# Edits to an antibody Fv against a Streptomyces DUF7848 domain-containing protein

Target, a DUF7848 domain-containing protein from Streptomyces: MTIRSVIRMADWTIKGDRTPGASGPVYEVECTTCLEASDADERPRPPEDWALRHTGHNPGHRGYRAIITSFLRVTPAPGNPLHQEAP

Starting Fv, numbered sequentially along each chain: VH: QVQLVQSGAEVKKPGSSVKVSCKASGGTSNNYVISWVRQAPGQGLEYLGEVNPMDLETNYNKKFKGRVTITADKSTSTAYMELSSLRSEDTAVYYCARSLLSAHFRGASFTYWGQGTMVTVSS VL: DVVMTQSPLSLPVTLGQPASISCRSSQSVLHSNGINYLNWFQQRPGQSPRRLIYKASNLSSGVPDRFSGSGSGTDFTLKISRVEAEDVGVYYCMQNVQFPPTFGQGTKLEIK

Here is the predicted structure of the unmutated complex.
């Protein structure tokens, strides 16, 4: 999804950072009852598996906060004087 | 999955320097630190420092500040540890370890470890 | 630096019996956010360290549930409910609440 922001004088585009060396997302979950949290993982499933086990051992702990650390890049949109930057 | 592969064993003379590499592969995140930990023969573990390959920020254990330099090349996902003015007590296995950075982790979770690099300092 | 002290340093155990390793820190490892930044590592002979426990009591992925961690603040315990032959090695506690991260001296677990 492309998000367009107008900053007074020029148009910009925001999207996931696909440049070389950019990072993929990091996933973790936190129990909202006791504040224990999963390990961080590059895959979404291991934090979810941790939460399932945590509820299995603590049946009253049902609610979780999902935390996803993702990386975005802002680039010039068409009509921006800087639009000739590399893709 | 995630693998950390280190450079091969080294034999060095006192007063020289050594540079060990650690290449991370098999992951999708670059939001991590690479830490360096050593283990002298028959001894415990000792932390040297770390680097974040995305912004090249480093933190050093003050015990080694001035002798250790940790660098990274984010395009190759490789970190390097250089230890200078080597002494015989620097003989150890040097490990790299990876820690993802996230809301609840501030480094040093050491989720993945390299195979270790033996550095022998002898006259 | 936070000093981590393990006890015992040598732990001979009969197969199938429980084992317990103590770790004490010179300063609290309980962060103001409520998290104990205390980890346990296992190093089998000739191998790299492997993380067993993070945040004092959370089992790392792939670690058998016969391992457990407990404690808060300055006193922590790693337990193995039934020792198996593959558990031979050296166990280290580590804090990462204050820089630099510091390790205990290690506890060598052996089968007697």
């Amino acid at each position: 999804m492309t998000i367009r922001s107008v900053i007074r004088m020029a148009d910009w585009t925001i999207k996931g950072d696909r440049t070389p060396g950019a990072s993929g997302p990091v996933y973790e979950v936190e129990c909202t009852t006791c504040l224990e949290a999963s390990d961080a993982d590059e895959r979404p499933r291991p934090p979810e598996d941790w939460a399932l086990r945590h509820t299995g051992h603590n049946p009253g702990h049902r609610g979780y906060r999902a935390i996803i650390t993702s990386f975005l890049r802002v680039t010039p949109a068409p009509g921006n004087p800087l639009h000739q930057e590399a893709p | 999955q995630v693998q950390l592969v280190q450079s091969g064993a080294e034999v060095k003379k006192p007063g020289s320097s050594v540079k060990v590499s650690c290449k991370a592969s098999g992951g999708t995140s670059n939001n991590y630190v690479i830490s360096w930990v050593r283990q002298a023969p028959g001894q415990g573990l000792e932390y040297l420092g770390e680097v974040n390959p995305m912004d090249l920020e480093t933190n050093y254990n003050k015990k080694f500040k001035g002798r250790v330099t940790i660098t990274a090349d984010k395009s190759t996902s490789t970190a390097y540890m250089e230890l200078s003015s080597l002494r015989s007590e620097d003989t150890a296995v040097y490990y790299c370890a990876r820690s993802l950075l996230s809301a609840h982790f501030r480094g040093a979770s050491f989720t993945y470890w390299g195979q270790g690099t033996m550095v022998t300092v002898s006259s | 630096d936070v000093v981590m002290t393990q006890s015992p340093l040598s732990l001979p155990v009969t197969l199938g019996q429980p084992a317990s390793i103590s770790c004490r820190s010179s300063q609290s490892v309980l962060h103001s956010n409520g998290i104990n930044y205390l980890n346990w590592f296992q190093q089998r002979p000739g191998q790299s360290p492997r993380r067993l426990i993070y945040k004092a009591s959370n089992l790392s992925s792939g670690v058998p549930d016969r391992f457990s961690g407990s404690g808060s603040g300055t006193d922590f315990t790693l337990k193995i409910s039934r020792v198996e032959a593959e558990d031979v090695g050296v166990y280290y506690c580590m804090q990462n609440v204050q820089f630099p991260p510091t390790f205990g001296q290690g506890t060598k677990l052996e089968i007697k």

Nothing was measured experimentally; all structures and effects on binding were computed.

## Design 1: heavy-chain Thr28Ser/Phe105Met/Tyr112Lys

The binder bearing heavy-chain Thr28Ser/Phe105Met/Tyr112Lys was predicted to underperform the starting Fv. The edits removed a methyl group from CDR-H1 and aromatic rings from CDR-H3. Neither Fv could be placed reliably on the target, so contacts offered no explanation. The starting Fv was retained.

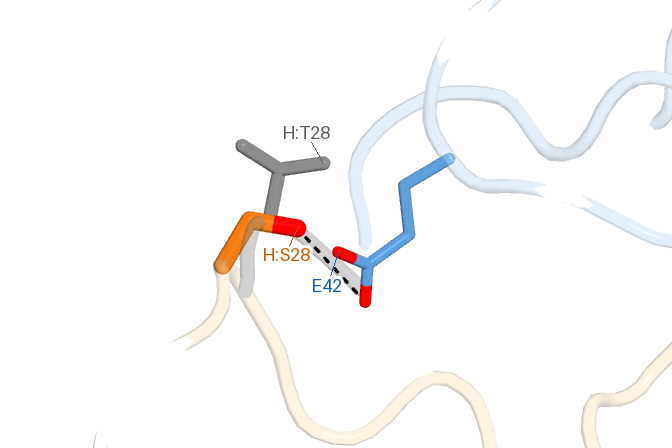
Heavy-chain Thr28Ser with target Glu42, showing the old side chain in gray, the new one in orange and the target in blue. Throughout, dashed lines are the polar contacts of just the one model drawn; the text counts only contacts that most of the models share.

## Design 2: heavy-chain Ser102Gly and light-chain Tyr54Thr

For heavy-chain Ser102Gly with light-chain Tyr54Thr, predicted binding stayed about level with the starting Fv. In CDR-H3, Gly102 only grazed target Val26, Glu28 and Ala40. In the light-chain framework, Thr54 lay against target Asp39 and hydrogen-bonded to it. These contacts brought no evident net gain, and neither edit was kept.

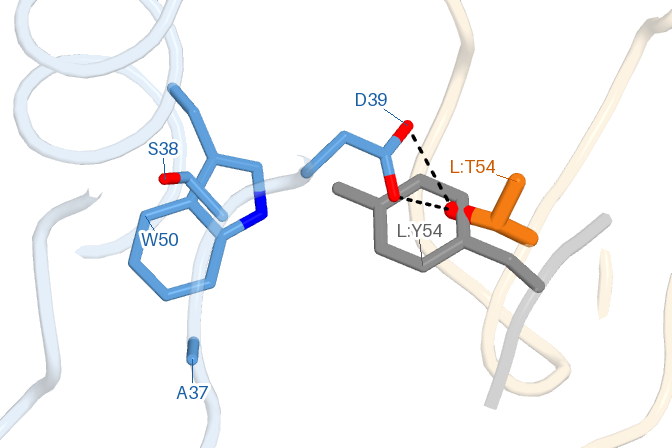
Light-chain Tyr54Thr with target Ala37, Ser38, Asp39 and Trp50.

## Design 3: heavy-chain Leu101Lys and light-chain Tyr54Val

With heavy-chain Leu101Lys and light-chain Tyr54Val, the binder was expected to hold the target about as well as the starting Fv. Lys101 in CDR-H3 brushed target Val26 and Ala40 without finding an acidic partner. Light-chain Val54 rested against target Asp39 but offered its carboxylate no polar group. Both edits were dropped.

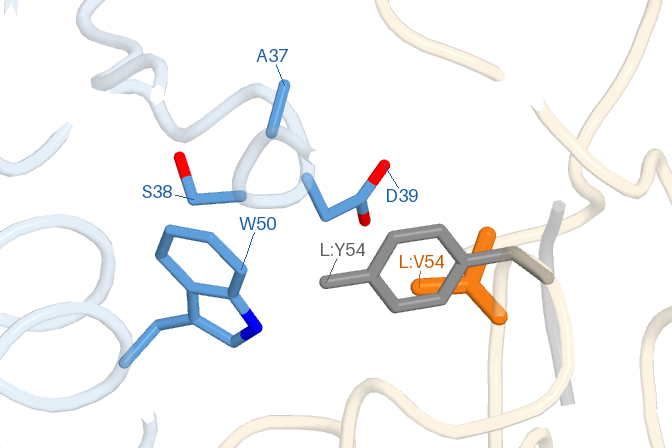
Light-chain Tyr54Val with target Ala37, Ser38, Asp39 and Trp50.

## Design 4: heavy-chain His104Arg and light-chain Tyr54Arg

The modelled interface with heavy-chain His104Arg and light-chain Tyr54Arg was better than that of the starting Fv, whose placement had been uncertain. Arg104 in CDR-H3 formed a salt bridge with target Glu30 and packed against Ile67, although it lay near the like-charged target Arg65. Light-chain Arg54 lay along target Ser38 and Asp39, formed a salt bridge with Asp39 and hydrogen-bonded to the backbone of Ala37 and Ser38.

Both arginines plausibly complemented this acidic surface, but their contributions could not be separated. Both were carried forward.

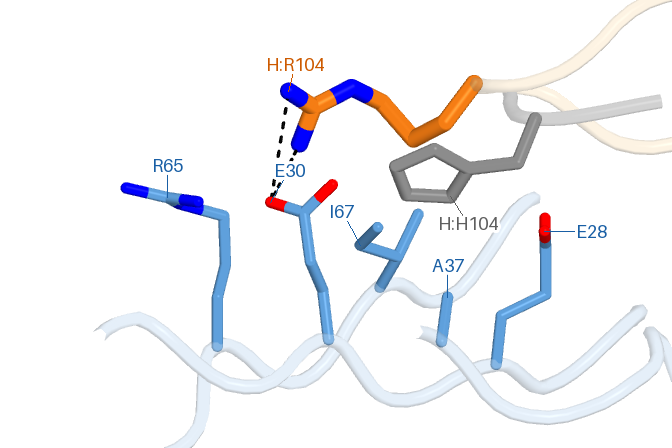
Heavy-chain His104Arg with target Glu28, Glu30, Ala37, Arg65 and Ile67.

## Design 5: heavy-chain Asn31Phe/Ala103Gln

In the predictions, the heavy-chain Asn31Phe/Ala103Gln mutant looked like an improvement on design 4. In CDR-H1, Asn31 had packed only against target Phe71, whereas Phe31 also reached Val26 and Thr69 and preserved the backbone hydrogen bond to Ser23. In CDR-H3, Gln103 kept alanine's backbone hydrogen bond to target Glu28 and added packing against Ile67. The larger side chains appeared to cover more of the target's strands, and both were adopted.

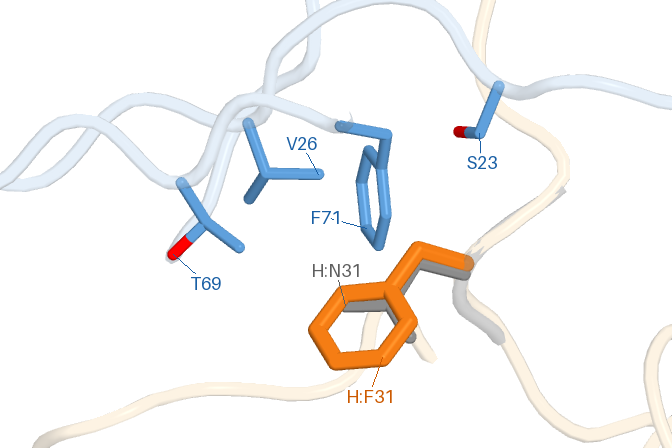
Heavy-chain Asn31Phe with target Ser23, Val26, Thr69 and Phe71.

## Design 6: heavy-chain Thr28Ser

The heavy-chain Thr28Ser edit was roughly neutral for predicted affinity relative to design 5. Threonine and serine both used their backbone to hydrogen-bond with target Gly24 and Glu42, which suggested that the threonine methyl group mattered little. Design 5 remained the best design so far.

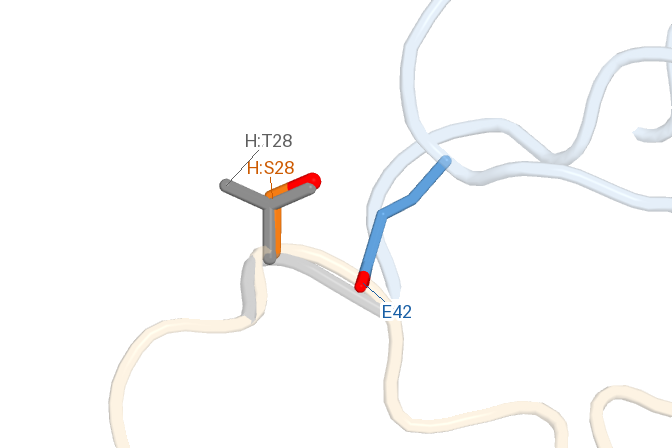
Heavy-chain Thr28Ser with target Glu42.

## Design 7: heavy-chain Gly27Asp and light-chain Ser57Ala

The binder bearing heavy-chain Gly27Asp and light-chain Ser57Ala was predicted to fall far short of design 5, and its binding mode was uncertain. Gly27 in CDR-H1 had lightly touched target Glu42, while Ser57 in CDR-L2 had made no persistent contact. Aspartate may have repelled that glutamate or strained a loop suited to glycine, but neither edit was tested alone. Both were discarded.

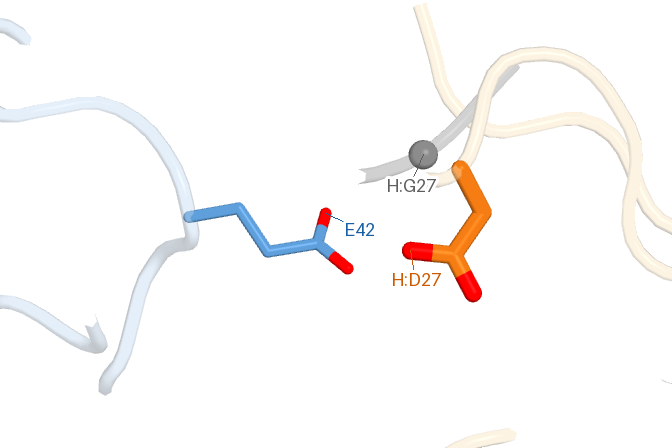
Heavy-chain Gly27Asp with target Glu42.

## Design 8: heavy-chain Gly27Asn/Leu101Phe/Ser102Ala/Arg104Tyr

For heavy-chain Gly27Asn/Leu101Phe/Ser102Ala/Arg104Tyr, predicted binding dropped sharply from design 5, and no reliable complex emerged. Heavy-chain Gly27 and Leu101 had made only glancing contacts, but Ser102 had hydrogen-bonded to target Glu28 and Arg104 had paired with target Glu30. Removing that hydroxyl and that charge may have contributed, although no single edit could be blamed. None was kept.

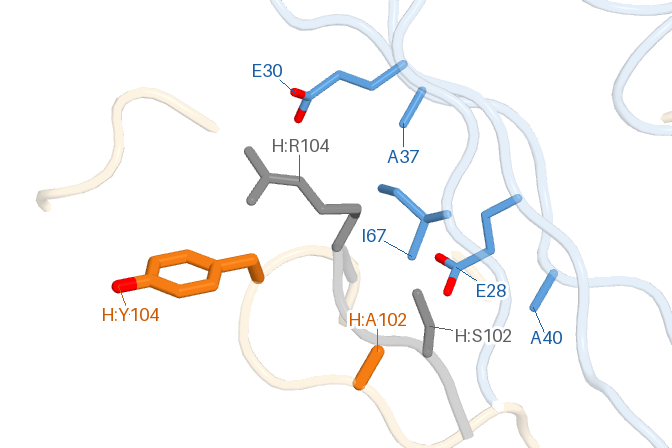
Heavy-chain Arg104Tyr and Ser102Ala, overlaid on the earlier design's pose, with target Glu28, Glu30, Ala37, Ala40 and Ile67.

## Design 9: heavy-chain Ser102Arg

With heavy-chain Ser102Arg, the binder was expected to hold the target far less well than design 5. Serine had hydrogen-bonded to target Glu28, whereas the arginine variant could not be positioned with confidence. A positive charge might seem suited to a neighbouring glutamate, but the site probably lacked room for so long a side chain. Serine was retained.

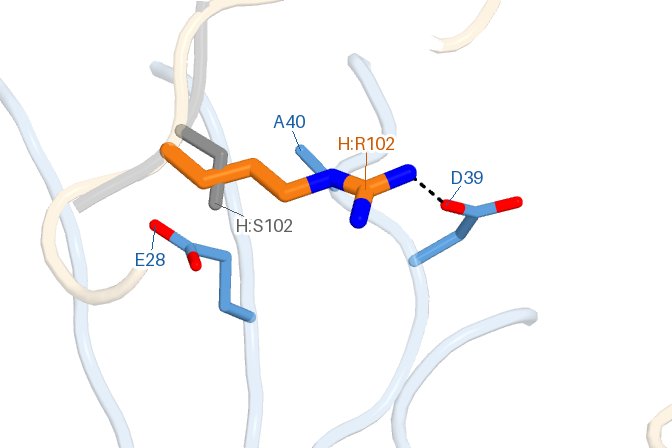
Heavy-chain Ser102Arg with target Glu28, Asp39 and Ala40.

## Design 10: heavy-chain Pro53His

The computed interface with heavy-chain Pro53His was better than that of design 5. Neither residue at this CDR-H2 position engaged the target consistently, and elsewhere light-chain Leu59 lost its packing against target Arg53. The contacts did not explain the gain, though replacing proline may have altered the loop's shape. The edit was carried forward.

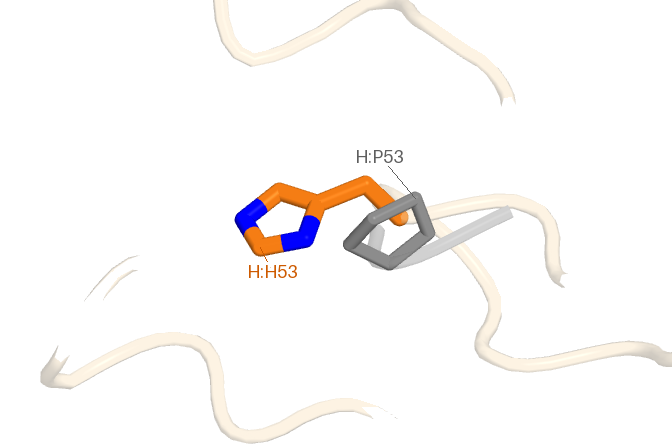
Heavy-chain Pro53His, with no target residue near enough to be drawn.

## Design 11: heavy-chain Thr28Lys and light-chain Arg54Thr

The mutant combining heavy-chain Thr28Lys and light-chain Arg54Thr looked, as modelled, like a step backward from design 10. Heavy-chain Lys28 preserved the backbone hydrogen bonds to target Gly24 and Glu42. Light-chain Thr54 still packed against target Asp39, but exchanged the salt bridge for a hydrogen bond and no longer bonded to the backbone of Ala37 and Ser38.

Light-chain Lys55 took over those backbone partners, and heavy-chain Arg104 no longer lay close to target Arg65. However, light-chain Asn58 and Val63 lost hydrogen bonds to target Glu36 and Arg53, respectively. The altered light-chain contacts seemed the likelier cause, though the edits were not separated. Neither was kept.

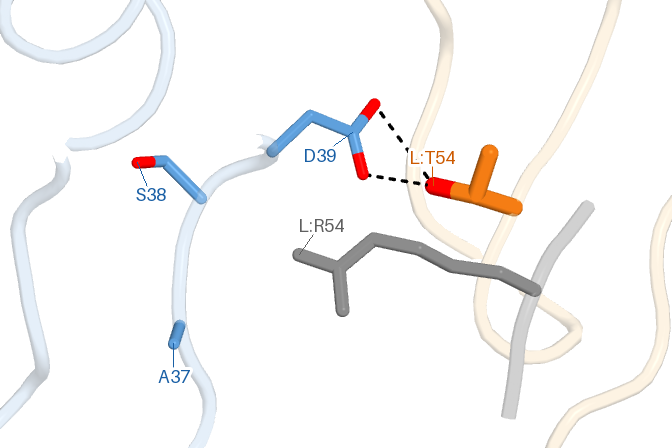
Light-chain Arg54Thr with target Ala37, Ser38 and Asp39.

## Design 12: heavy-chain Phe31Asn

The heavy-chain Phe31Asn edit reduced predicted affinity relative to design 10. Asparagine kept the contacts with target Ser23 and Phe71 but lost Val26 and Thr69. New contacts elsewhere, including light-chain Asn58 against target Trp50, did not compensate. This reversion isolated the value of heavy-chain Phe31, whose ring probably covered the largely nonpolar patch better than a small amide could. Phenylalanine was retained.

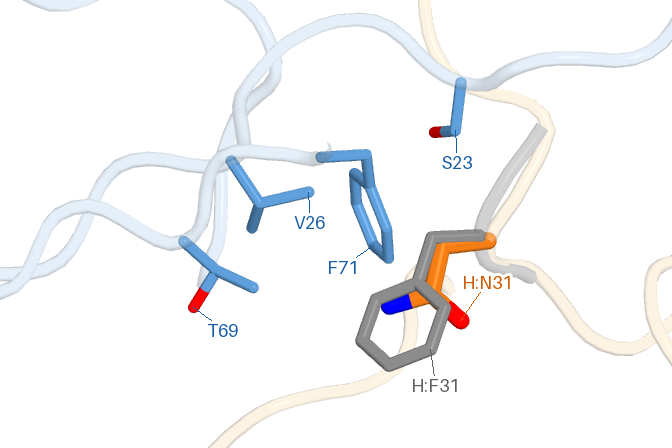
Heavy-chain Phe31Asn with target Ser23, Val26, Thr69 and Phe71.

## Design 13: heavy-chain Glu57Lys/Leu101Lys/Phe105Tyr

The binder bearing heavy-chain Glu57Lys/Leu101Lys/Phe105Tyr was predicted to outperform design 10. Positions 57 in CDR-H2 and 105 in CDR-H3 had no lasting target contact before or after. Heavy-chain Lys101 skimmed target Val26, as leucine had, and also Ala40. Direct contacts thus left the gain unexplained, although a more positive Fv may have suited the acidic site. All three edits were adopted.

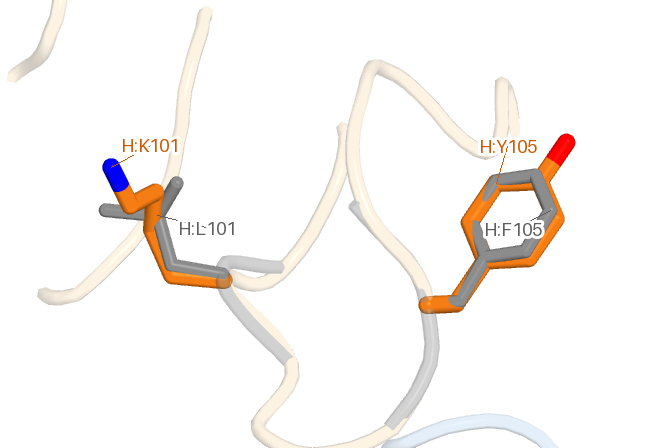
Heavy-chain Leu101Lys and Phe105Tyr, with no target residue near enough to be drawn.

## Design 14: heavy-chain Phe110Leu/Thr111Pro and light-chain Ile35Lys/Arg54Trp

For heavy-chain Phe110Leu/Thr111Pro with light-chain Ile35Lys/Arg54Trp, predicted binding rose above that of design 13. Light-chain Trp54 gave up arginine's salt bridge and hydrogen bonds and lay against target Ser38 and Asp39. Pro111 in CDR-H3 came into slight contact with target Asp39, while neighbouring position 110 and position 35 in CDR-L1 still lacked stable contacts.

Elsewhere, heavy-chain Gln103 gained a hydrogen bond to target Thr69, and light-chain Lys55 gained one to the backbone of target Ala37. The lost salt bridge was apparently dispensable in this setting, but no edit could be credited individually. All four entered the best design so far.

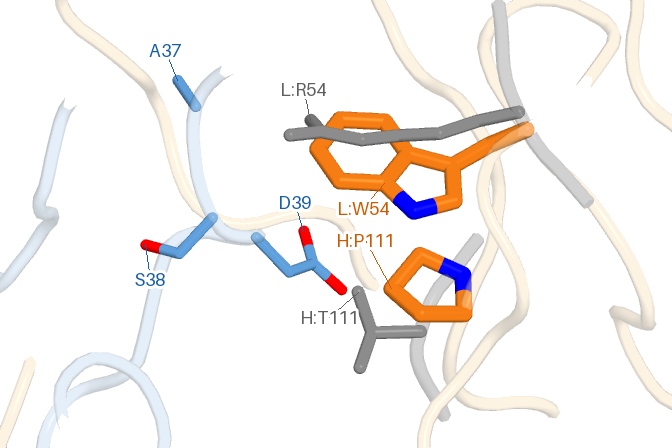
Light-chain Arg54Trp and heavy-chain Thr111Pro with target Ala37, Ser38 and Asp39.

## Design 15: heavy-chain Ser102Met and light-chain Lys55Phe

With heavy-chain Ser102Met and light-chain Lys55Phe, the binder was expected to hold the target much more weakly than design 14. Methionine packed against target Glu28, Asp39 and Ala40 but lost serine's hydrogen bond to Glu28. In CDR-L2, phenylalanine forfeited lysine's salt bridge to target Glu36 and its hydrogen bond to Ala37, although light-chain Lys35 now paired with Glu36. Replacing polar partners of carboxylates with nonpolar groups was probably costly, and both edits were rejected.

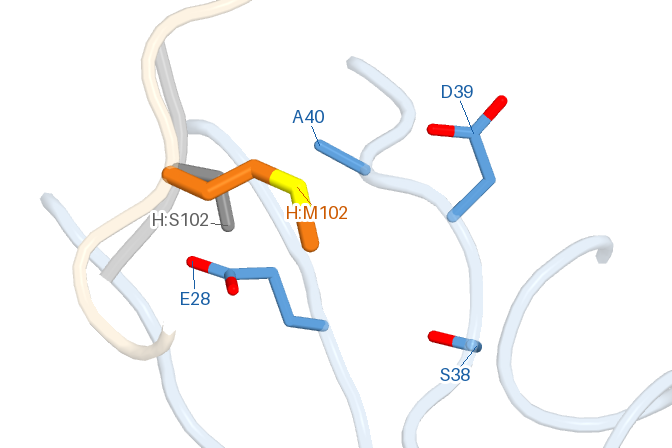
Heavy-chain Ser102Met with target Glu28, Ser38, Asp39 and Ala40.

## Design 16: heavy-chain Ser29Glu/Phe31Val

The modelled interface with heavy-chain Ser29Glu/Phe31Val was far worse than that of design 14. In CDR-H1, Ser29 had hydrogen-bonded to target Ser23 and, through its backbone, to Glu42. Glutamate merely brushed target Gly21 through Gly24, perhaps repelled by Glu42. Heavy-chain Val31, like asparagine earlier, reached target Phe71 but not Val26 or Thr69.

Heavy-chain Thr28 also lost its bond to target Gly24, and heavy-chain Asn30 shifted from target Gly21 and Ala22 to Gly24 and Glu42, suggesting that the loop had slipped. Neither edit was kept.

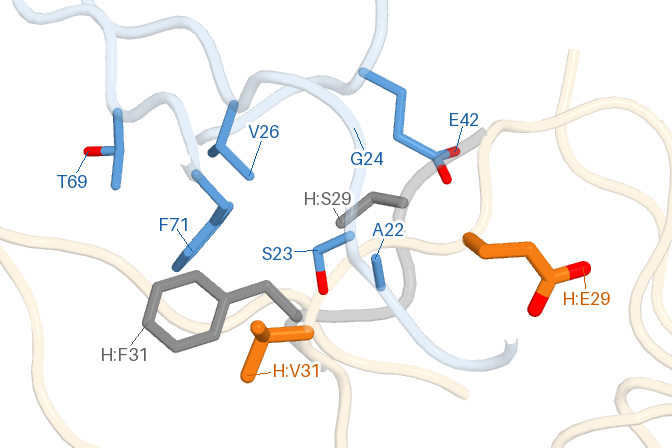
Heavy-chain Ser29Glu/Phe31Val with target Ala22, Ser23, Gly24, Val26, Glu42, Thr69 and Phe71.

## Design 17: heavy-chain Phe31Val/Arg98Asp/Gln103Pro and light-chain Asn58Ser

The mutant combining heavy-chain Phe31Val/Arg98Asp/Gln103Pro and light-chain Asn58Ser looked like a large predicted setback from design 14, and yielded no dependable complex. The heavy-chain edits removed the Phe31 ring and reversed the charge of Arg98, which had paired with target Glu42. Proline, lacking an amide hydrogen, may also have disrupted the backbone bond from heavy-chain position 103 to target Glu28. Light-chain Asn58 had hydrogen-bonded to target Glu36. Any of these changes could have contributed, and none was kept.

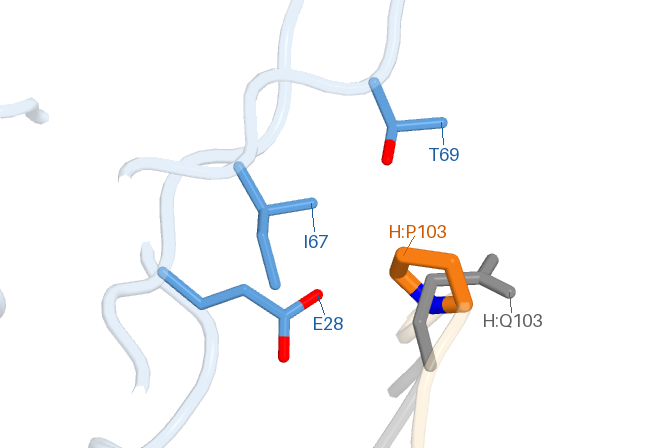
Heavy-chain Gln103Pro with target Glu28, Ile67 and Thr69.

## Design 18: heavy-chain Lys101Asp/Ser102Arg/Arg104Asp

The heavy-chain Lys101Asp/Ser102Arg/Arg104Asp edits greatly reduced predicted affinity relative to design 14 and left the binding mode unresolved. Aspartates replaced the marginally contacting Lys101 and the Arg104 that had paired with target Glu30, probably setting CDR-H3 against like charges. Ser102Arg again removed the hydroxyl beside target Glu28 and had been strongly unfavorable alone, so the aspartates' share was unknown. The edits were discarded.

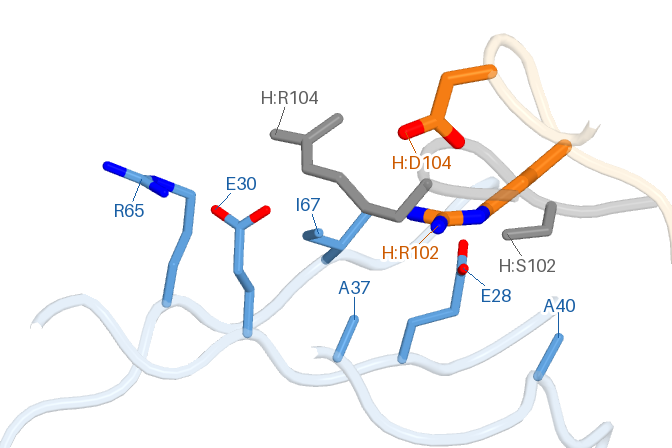
Heavy-chain Arg104Asp and Ser102Arg, overlaid on the earlier design's pose, with target Glu28, Glu30, Ala37, Ala40, Arg65 and Ile67.

## Final design and what the predictions favored

Design 14 was the best overall, with a confidently modelled interface and far better predicted binding than the starting Fv. It carried heavy-chain Asn31Phe/Pro53His/Glu57Lys/Leu101Lys/Ala103Gln/His104Arg/Phe105Tyr/Phe110Leu/Thr111Pro and light-chain Ile35Lys/Tyr54Trp.

Final Fv: VH: QVQLVQSGAEVKKPGSSVKVSCKASGGTSNFYVISWVRQAPGQGLEYLGEVNHMDLKTNYNKKFKGRVTITADKSTSTAYMELSSLRSEDTAVYYCARSLKSQRYRGASLPYWGQGTMVTVSS VL: DVVMTQSPLSLPVTLGQPASISCRSSQSVLHSNGKNYLNWFQQRPGQSPRRLIWKASNLSSGVPDRFSGSGSGTDFTLKISRVEAEDVGVYYCMQNVQFPPTFGQGTKLEIK

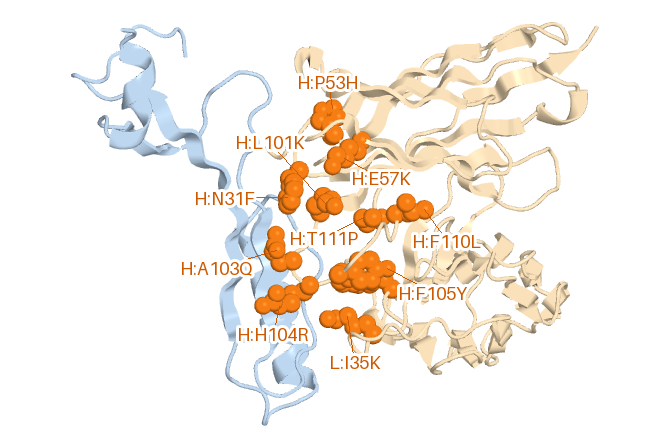
The final complex, with the target in pale blue, the binder in pale orange and side chains differing from the start as orange spheres.

The predictions favored basic or polar partners for the target's acidic residues. Heavy-chain Arg98, Ser102 and Arg104 met target Glu42, Glu28 and Glu30, respectively. Light-chain Arg51 paired with target Asp39, and light-chain Lys55 and Asn58 engaged target Glu36. At light-chain position 54, arginine or tryptophan against target Ser38 and Asp39 featured in improved designs, always alongside other edits.

They also favored an aromatic ring at heavy-chain position 31, spanning target Val26, Thr69 and Phe71, with heavy-chain Met54 and Gln103 adding packing against target Phe71 and Ile67, respectively. Heavy-chain residues 28 to 31 held the target's Gly21 to Gly24 loop largely through backbone hydrogen bonds, and position 28 tolerated serine.

The clearest changes to avoid were a long side chain in place of heavy-chain Ser102 and a small one in place of heavy-chain Phe31. On the weaker evidence of combined edits, the predictions also disfavored acidic residues at heavy-chain positions 27, 29, 98, 101 and 104, proline at heavy-chain position 103, and loss of light-chain Lys55.